# Designing a nanobody against a Bacillaceae DNA-binding protein

The target is a DNA-binding protein from Bacillaceae, possibly a single domain of it.

Target sequence: MELYKNMEFEMKSSFMPNLTNSERLKILEVTQGSIVIKMDNSNYRGVFPRDSFQYWIKKGSLVYIDDHKEKTS

Starting nanobody, numbered sequentially along the chain: QVQLQESGGGLVQPGGSLRLSCAASGFTFSSNPMNWVRQAPEKGLEWVSAINSSGSDIYYKDSVKGRFTVSRDNAKNTLYLQMNSLKPEDAAQYYCAKYREEGGYIYLYRGQGTQVTVSS

Predicted complex (target, then binder):
């Protein structure tokens, strides 16, 4: 899956880096080697290797939330 | 003070095996999920494997699945990585790691690492 800024994901219980009891994360930055995210239950940021982020998506530990439909802010 | 000390690296031929160990102290090891990560020259940090606190949930990077086995001994505060069928692309500094929060940031806290070299 191609990754870009502002994508949001639901974090399942199998997503081990969730130290904040958050349910969602948002991509803040995509670099060549890493993904920077923000968790929704705090101001915490996380920095993950890009390959590990892709793996967690593939395994269903991170589930993409498609925001292209009607969304109120 | 969290301490993680990796050992067991070395030089091995392709197809060979190594067993890495990580001695942990300064935190409740049995309550913390653990990770193996690695870093090769010209590469960023690469995630390899994860294991939950009890050892009941285990995850691998696809390229090592079937060759590497992560395990933990909570009574000895030790994390292990059994590496079989090693390939040149597995050569890296290997770290055991836990996620740590500090100053509003969640990041991987790693030990000093142990070098794995695979020579033809």
């Amino acid at each position: 899956m191609e990754l870009y800024k502002n994508m949001e994901f639901e974090m399942k219980s199998s997503f081990m880096p969730n130290l904040t009891n958050s349910e969602r994360l948002k991509i803040l930055e995509v670099t060549q080697g890493s993904i920077v995210i923000k968790m929704d239950n705090s101001n915490y940021r996380g920095v993950f290797p890009r390959d590990s982020f892709q793996y967690w998506i593939k395994k269903g530990s991170l589930v993409y939330i498609d925001d292209h439909k009607e969304k109120t802010s | 003070q969290v301490q993680l000390q990796e050992s067991g690296g070395g030089l091995v031929q392709p197809g060979g095996s190594l067993r890495l160990s990580c001695a942990a102290s300064g935190f409740t090891f049995s309550s913390n999920p653990m990770n193996w990560v690695r870093q090769a020259p010209e590469k960023g940090l690469e995630w390899v494997s994860a294991i939950n606190s009890s050892g009941s949930d285990i995850y691998y990077k696809d390229s090592v699945k079937g060759r590497f086995t992560v395990s933990r001994d909570n009574a000895k505060n030790t994390l292990y990585l059994q590496m079989n069928s090693l390939k040149p692309e597995d050569a890296a500094q290997y770290y055991c790691a836990k996620y740590r929060e500090e100053g509003g940031y969640i990041y991987l806290y790693r030990g000093q690492g142990t070098q794995v070299t695979v020579s033809s």

Every structure and binding effect described here is a computer prediction, not a measurement.

## The binder's CDR loops

Is it true that E101L, in the binder's CDR3, would impair recognition of the target?

Not true; predicted recognition improves, and this candidate becomes the working design. The starting nanobody has no reliable placement on the target, whereas the candidate settles with L101 against target Y44. An aromatic ring is plausibly a better neighbour for nonpolar leucine than for charged glutamate.

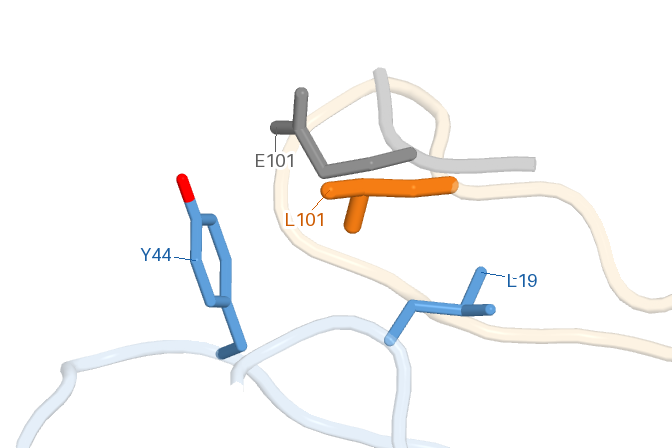
E101L near target L19 and Y44, with the old side chain in gray, the new one in orange and target residues in blue. The close-ups each come from a single predicted structure, whose polar contacts are dashed; the description keeps to bonds found in a majority of the models.

Is the nanobody a worse binder after L108S than the working design is?

Yes, it is predicted to bind far worse. L108, in CDR3, only grazes target V47, yet with small, polar serine there the binder's placement becomes uncertain. So light a contact does not explain the loss, though leucine may also support the loop's shape. L108 stays.

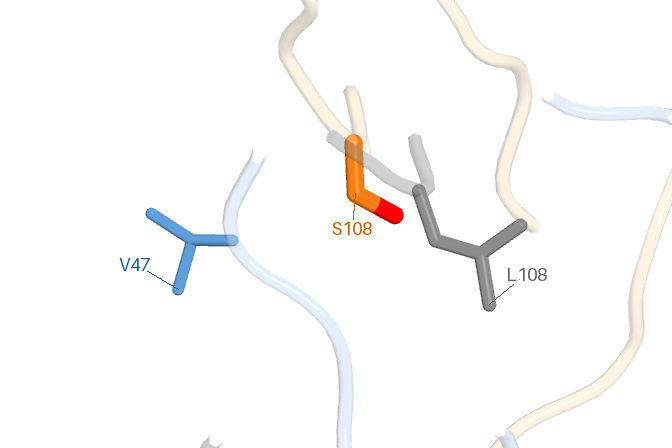
L108S, shown with target V47.

Can you tell me whether Y99M affects binding?

It seems to: modelled binding weakens sharply, so Y99 is kept. This CDR3 tyrosine rests against target P17 and F48, and the methionine candidate finds no dependable binding position. A flat, rigid ring probably fits against proline and phenylalanine in a way that a flexible chain cannot.

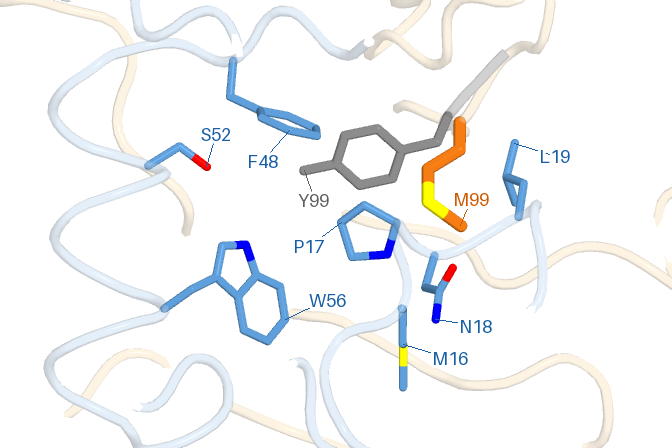
Y99M laid onto the earlier design's pose, among target residues including P17, L19 and F48.

Does N52L strengthen or weaken the complex?

It greatly weakens the predicted complex, and N52 remains. The asparagine, in CDR2, just brushes target M16. Leucine might seem a natural partner for methionine, but the candidate has no well-defined place on the target. Asparagine's polar group may help organize CDR2, although the contacts do not show this.

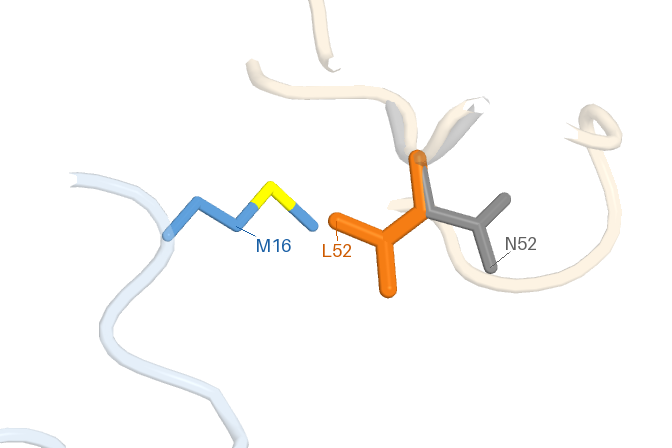
N52L laid onto the earlier design's pose, beside target M16.

Does the nanobody bind the target better with Y107I?

No, it is expected to bind worse, and the change is dropped. Y107, in CDR3, makes only glancing contact with target V47, and with isoleucine the arrangement of the complex is uncertain. As with L108 and N52, a residue can apparently matter while hardly meeting the target.

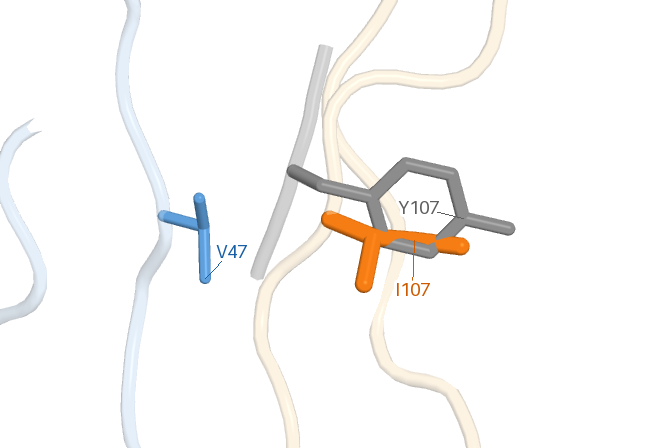
Y107I, shown with target V47.

## CDR3 beside the target strand

What does Y105L do to the binder's affinity?

It raises predicted affinity, and L105 joins the working design. Tyrosine at this CDR3 position lies against target R45 and V47, while leucine lies against R45 and G46. Glycine has no side chain, so the smaller leucine may be settling closer to the exposed backbone of the strand.

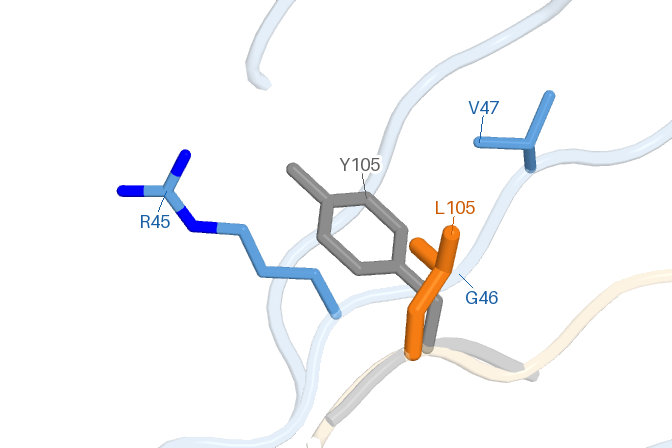
Y105L beside target R45, G46 and V47.

L105E would impair recognition of the target. True?

True, predicted recognition is badly impaired, so L105 stays. Leucine's close fit against target R45 and G46 gives way to faint contact with R45 and V47. No salt bridge to the arginine appears, and a new contact between binder Y99 and target L19 does not compensate. The position seems to depend on nonpolar packing despite the nearby positive charge.

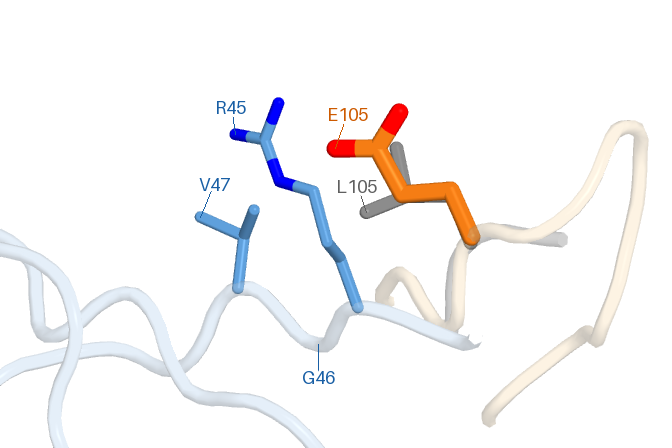
L105E beside target R45, G46 and V47.

## CDR2 and the target helix

Is the nanobody a worse binder with Y59E?

No, it is predicted to bind about the same. Y59, in CDR2, sits against target M16, Y55, W56 and K59. Glutamate loses M16 but keeps the others, adding a hydrogen bond to Y55 and a salt bridge with K59. Binder D57 also picks up contact with M16 and a salt bridge with K59. These gains may only offset the lost ring and the cost of drawing charges out of water. The working design keeps Y59.

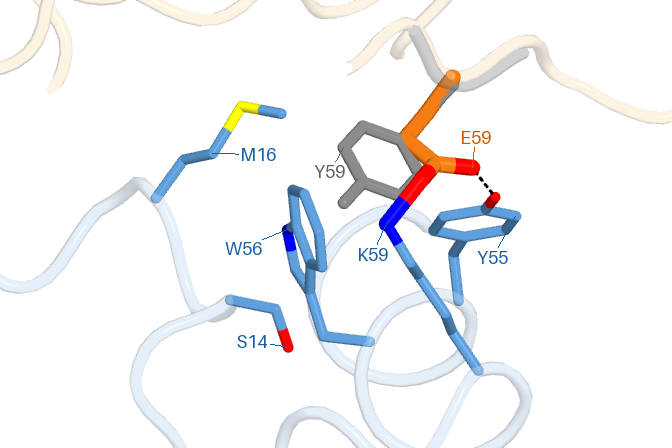
Y59E among target residues including M16, Y55, W56 and K59.

Does Y59F affect how the nanobody binds?

It doesn't appear to: computed binding is about level, and Y59 again stays. Phenylalanine retains tyrosine's contacts with target M16, Y55 and K59 but not the one with W56. Neither that contact nor the tyrosine hydroxyl seems essential in this setting.

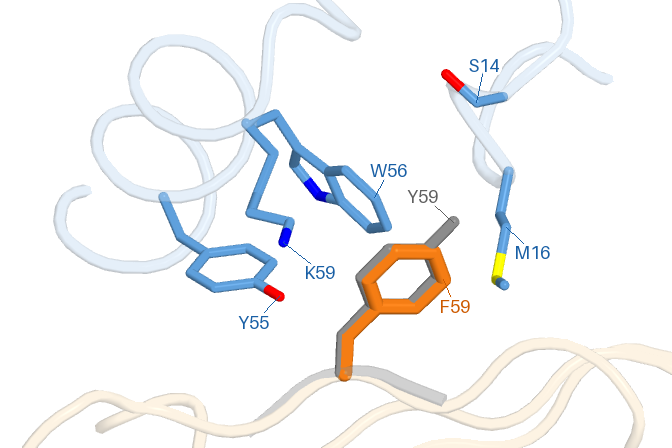
Y59F among target residues including M16, Y55, W56 and K59.

## The target's M16 to L19 loop and its neighbours

Does P33F make the complex stronger or weaker?

Stronger, by prediction, and F33 is carried forward. Proline at this CDR1 position meets target M16, while phenylalanine covers both M16 and P17. Binder L101 also gains contact with target L19. The larger ring probably buries more of this nonpolar loop, and removing proline may let CDR1 adjust as well.

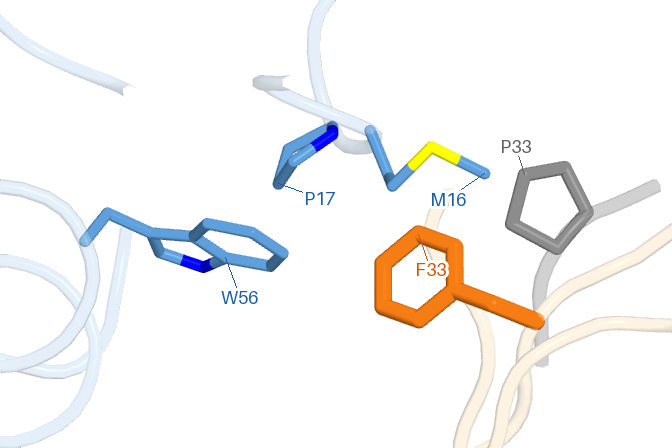
P33F with target M16, P17 and W56.

Does the nanobody bind better with I106L?

Yes, it is predicted to bind better, and L106 enters the working design. With either residue, this CDR3 position forms backbone-to-backbone hydrogen bonds with target R45 and V47 and nestles against L19 and F48. Leucine also reaches target M39, though binder L101 loses its contact with L19. The two side chains are the same size, so the gain likely comes from shape, as leucine branches farther from the backbone.

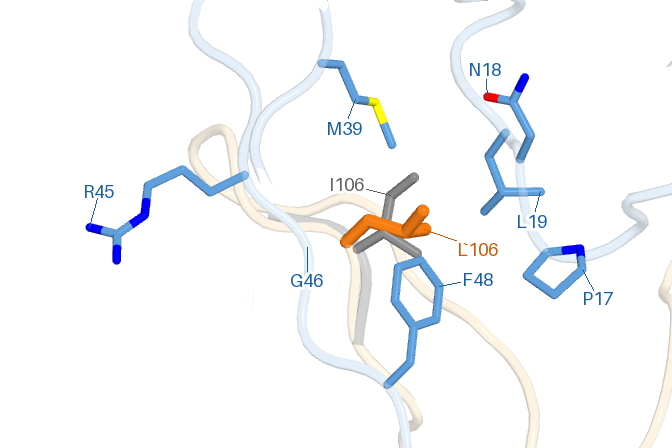
I106L among target residues including L19, M39, R45 and F48.

What does Y59W do to affinity for the target?

It lowers predicted affinity steeply, and the change is discarded. In the current working design, CDR2's Y59 leans on target Y55 and W56, whereas tryptophan meets M16, Y55 and K59. Phenylalanine has those same partners in an earlier candidate at no cost, so the contacts alone do not explain the drop. The bulkier ring may be hard to accommodate, perhaps more so with binder F33 now present.

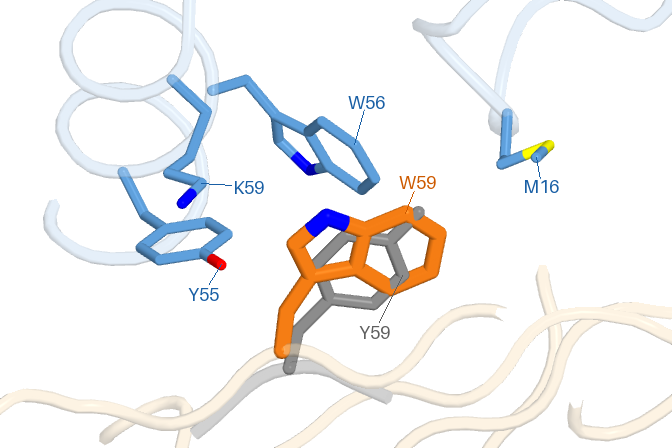
Y59W with target M16, Y55, W56 and K59.

Is it true that R100I would impair recognition?

Not true; modelled recognition improves, and I100 is adopted. Arginine and isoleucine at this CDR3 position both merely skim target L19, so the contacts leave the gain unexplained. Replacing a long, charged side chain with a compact, branched one might steady the loop.

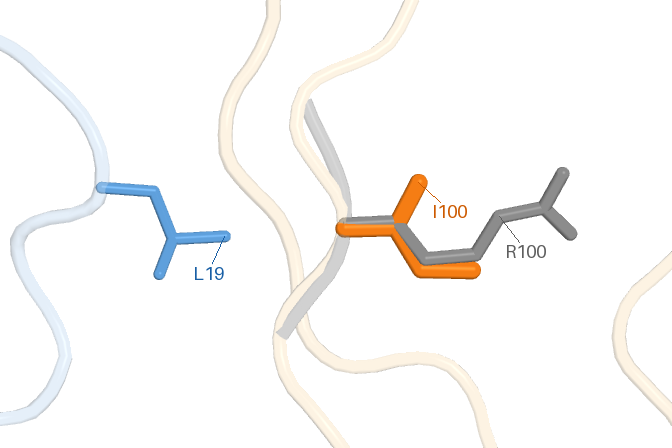
R100I beside target L19.

## CDR3 along target residues R45 to P49

Is the nanobody a worse binder after L105Y than the working design is?

Yes, it is predicted to bind far worse, so L105 remains. Restoring the original tyrosine keeps the contact with target R45 but gives up G46. Both tyrosine and glutamate lack that contact and both trail leucine, which suggests that a close fit over the glycine matters.

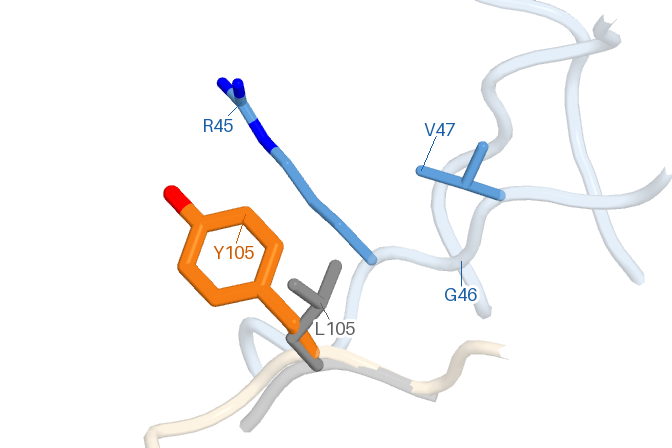
L105Y beside target R45, G46 and V47.

Can you tell me whether L108I affects binding?

It seems to: predicted binding weakens greatly, and L108 is retained. In the working design this CDR3 leucine now presses against target P49, while isoleucine only brushes V47 and P49. Elsewhere, binder F33 loses target W56 and binder Y59 gains target M16, hinting at a shift across the interface. With serine and isoleucine both faring poorly, the position appears to need leucine's shape as well as its nonpolar character.

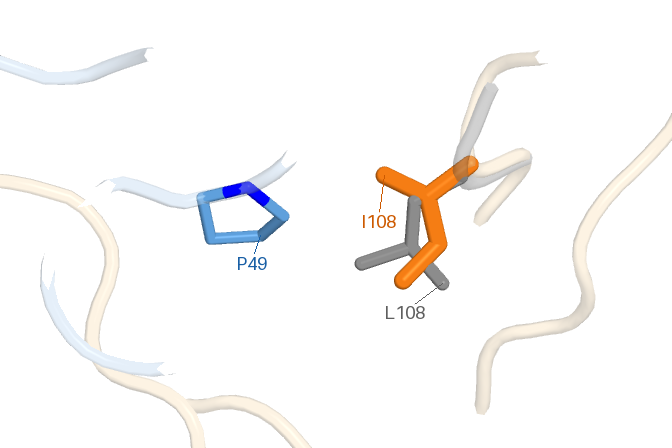
L108I beside target P49.

Does L106V strengthen or weaken the complex?

It weakens the modelled complex severely and is not kept. Valine preserves the backbone hydrogen bonds to target R45 and V47 and the contacts with L19 and M39, but it loses F48. The shorter side chain probably leaves part of this hydrophobic pocket unfilled.

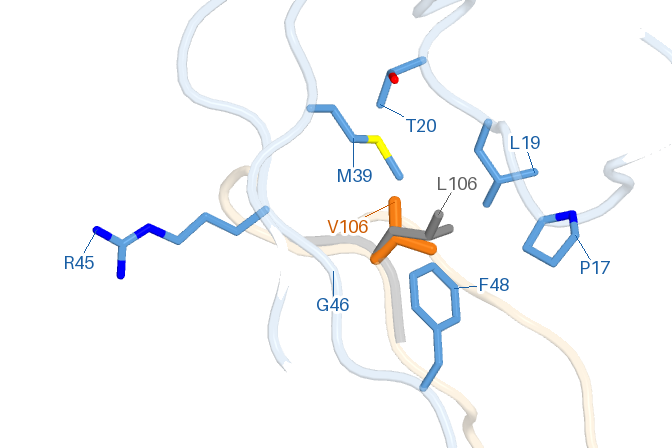
L106V among target residues including L19, M39, R45 and F48.

Does the nanobody bind better with L106I?

No, its predicted binding is far worse, and L106 stays. Isoleucine keeps the backbone hydrogen bonds and the contacts with target L19 and F48, but no longer meets M39. Binder Y59 also loses target W56, and binder L101 loses target T20. Of the side chains tried here, only leucine spans both M39 and F48, which may be why it is preferred.

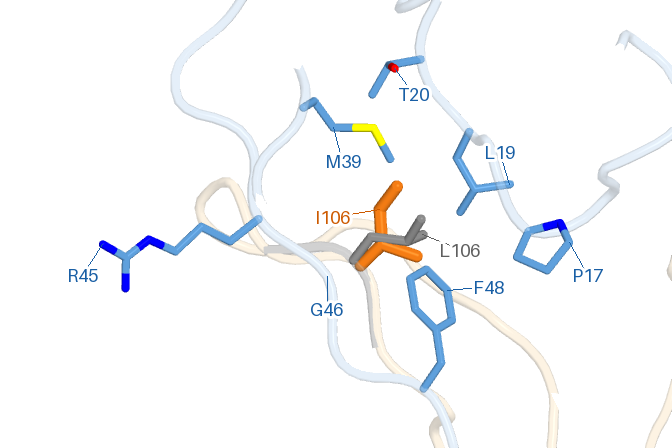
L106I among target residues including L19, M39, R45 and F48.

## The whole interface

The best design overall carries P33F, R100I, E101L, Y105L and I106L. It is predicted to bind far better than the starting nanobody, and its interface is modelled with confidence.

Final sequence: QVQLQESGGGLVQPGGSLRLSCAASGFTFSSNFMNWVRQAPEKGLEWVSAINSSGSDIYYKDSVKGRFTVSRDNAKNTLYLQMNSLKPEDAAQYYCAKYILEGGLLYLYRGQGTQVTVSS

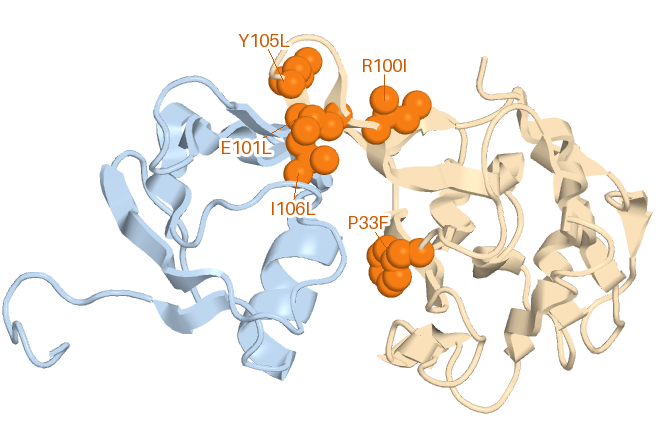
The final complex, with the target in pale blue, the binder in pale orange and the side chains that differ from the start as orange spheres.

The predictions favor a largely nonpolar CDR3 laid along the target strand, with backbone hydrogen bonds from binder G104 to target R45 and from binder L106 to target R45 and V47. Leucine is the preferred side chain, among those tried, at binder position 101 against target T20 and Y44, at 105 over R45 and G46, at 106 among L19, M39 and F48, and at 108 against P49. Isoleucine is favored over arginine at 100, for reasons that remain unclear.

Around target P17, the predictions favor aromatic rings at binder positions 33 and 99. At the target helix, binder position 59 accepts tyrosine, phenylalanine or glutamate about equally. The framework also meets this helix, with binder W47 against target D51, S52 and Y55 and binder D62 in a salt bridge with target K58, though no candidate tests either residue.

The changes to avoid, by prediction, are glutamate or tyrosine at binder position 105, valine or isoleucine at 106, serine or isoleucine at 108, methionine at 99 and tryptophan at 59. Extra hydrophobicity is not enough in itself: binder N52 and Y107 hardly meet the target, yet both are favored over the aliphatic replacements tried.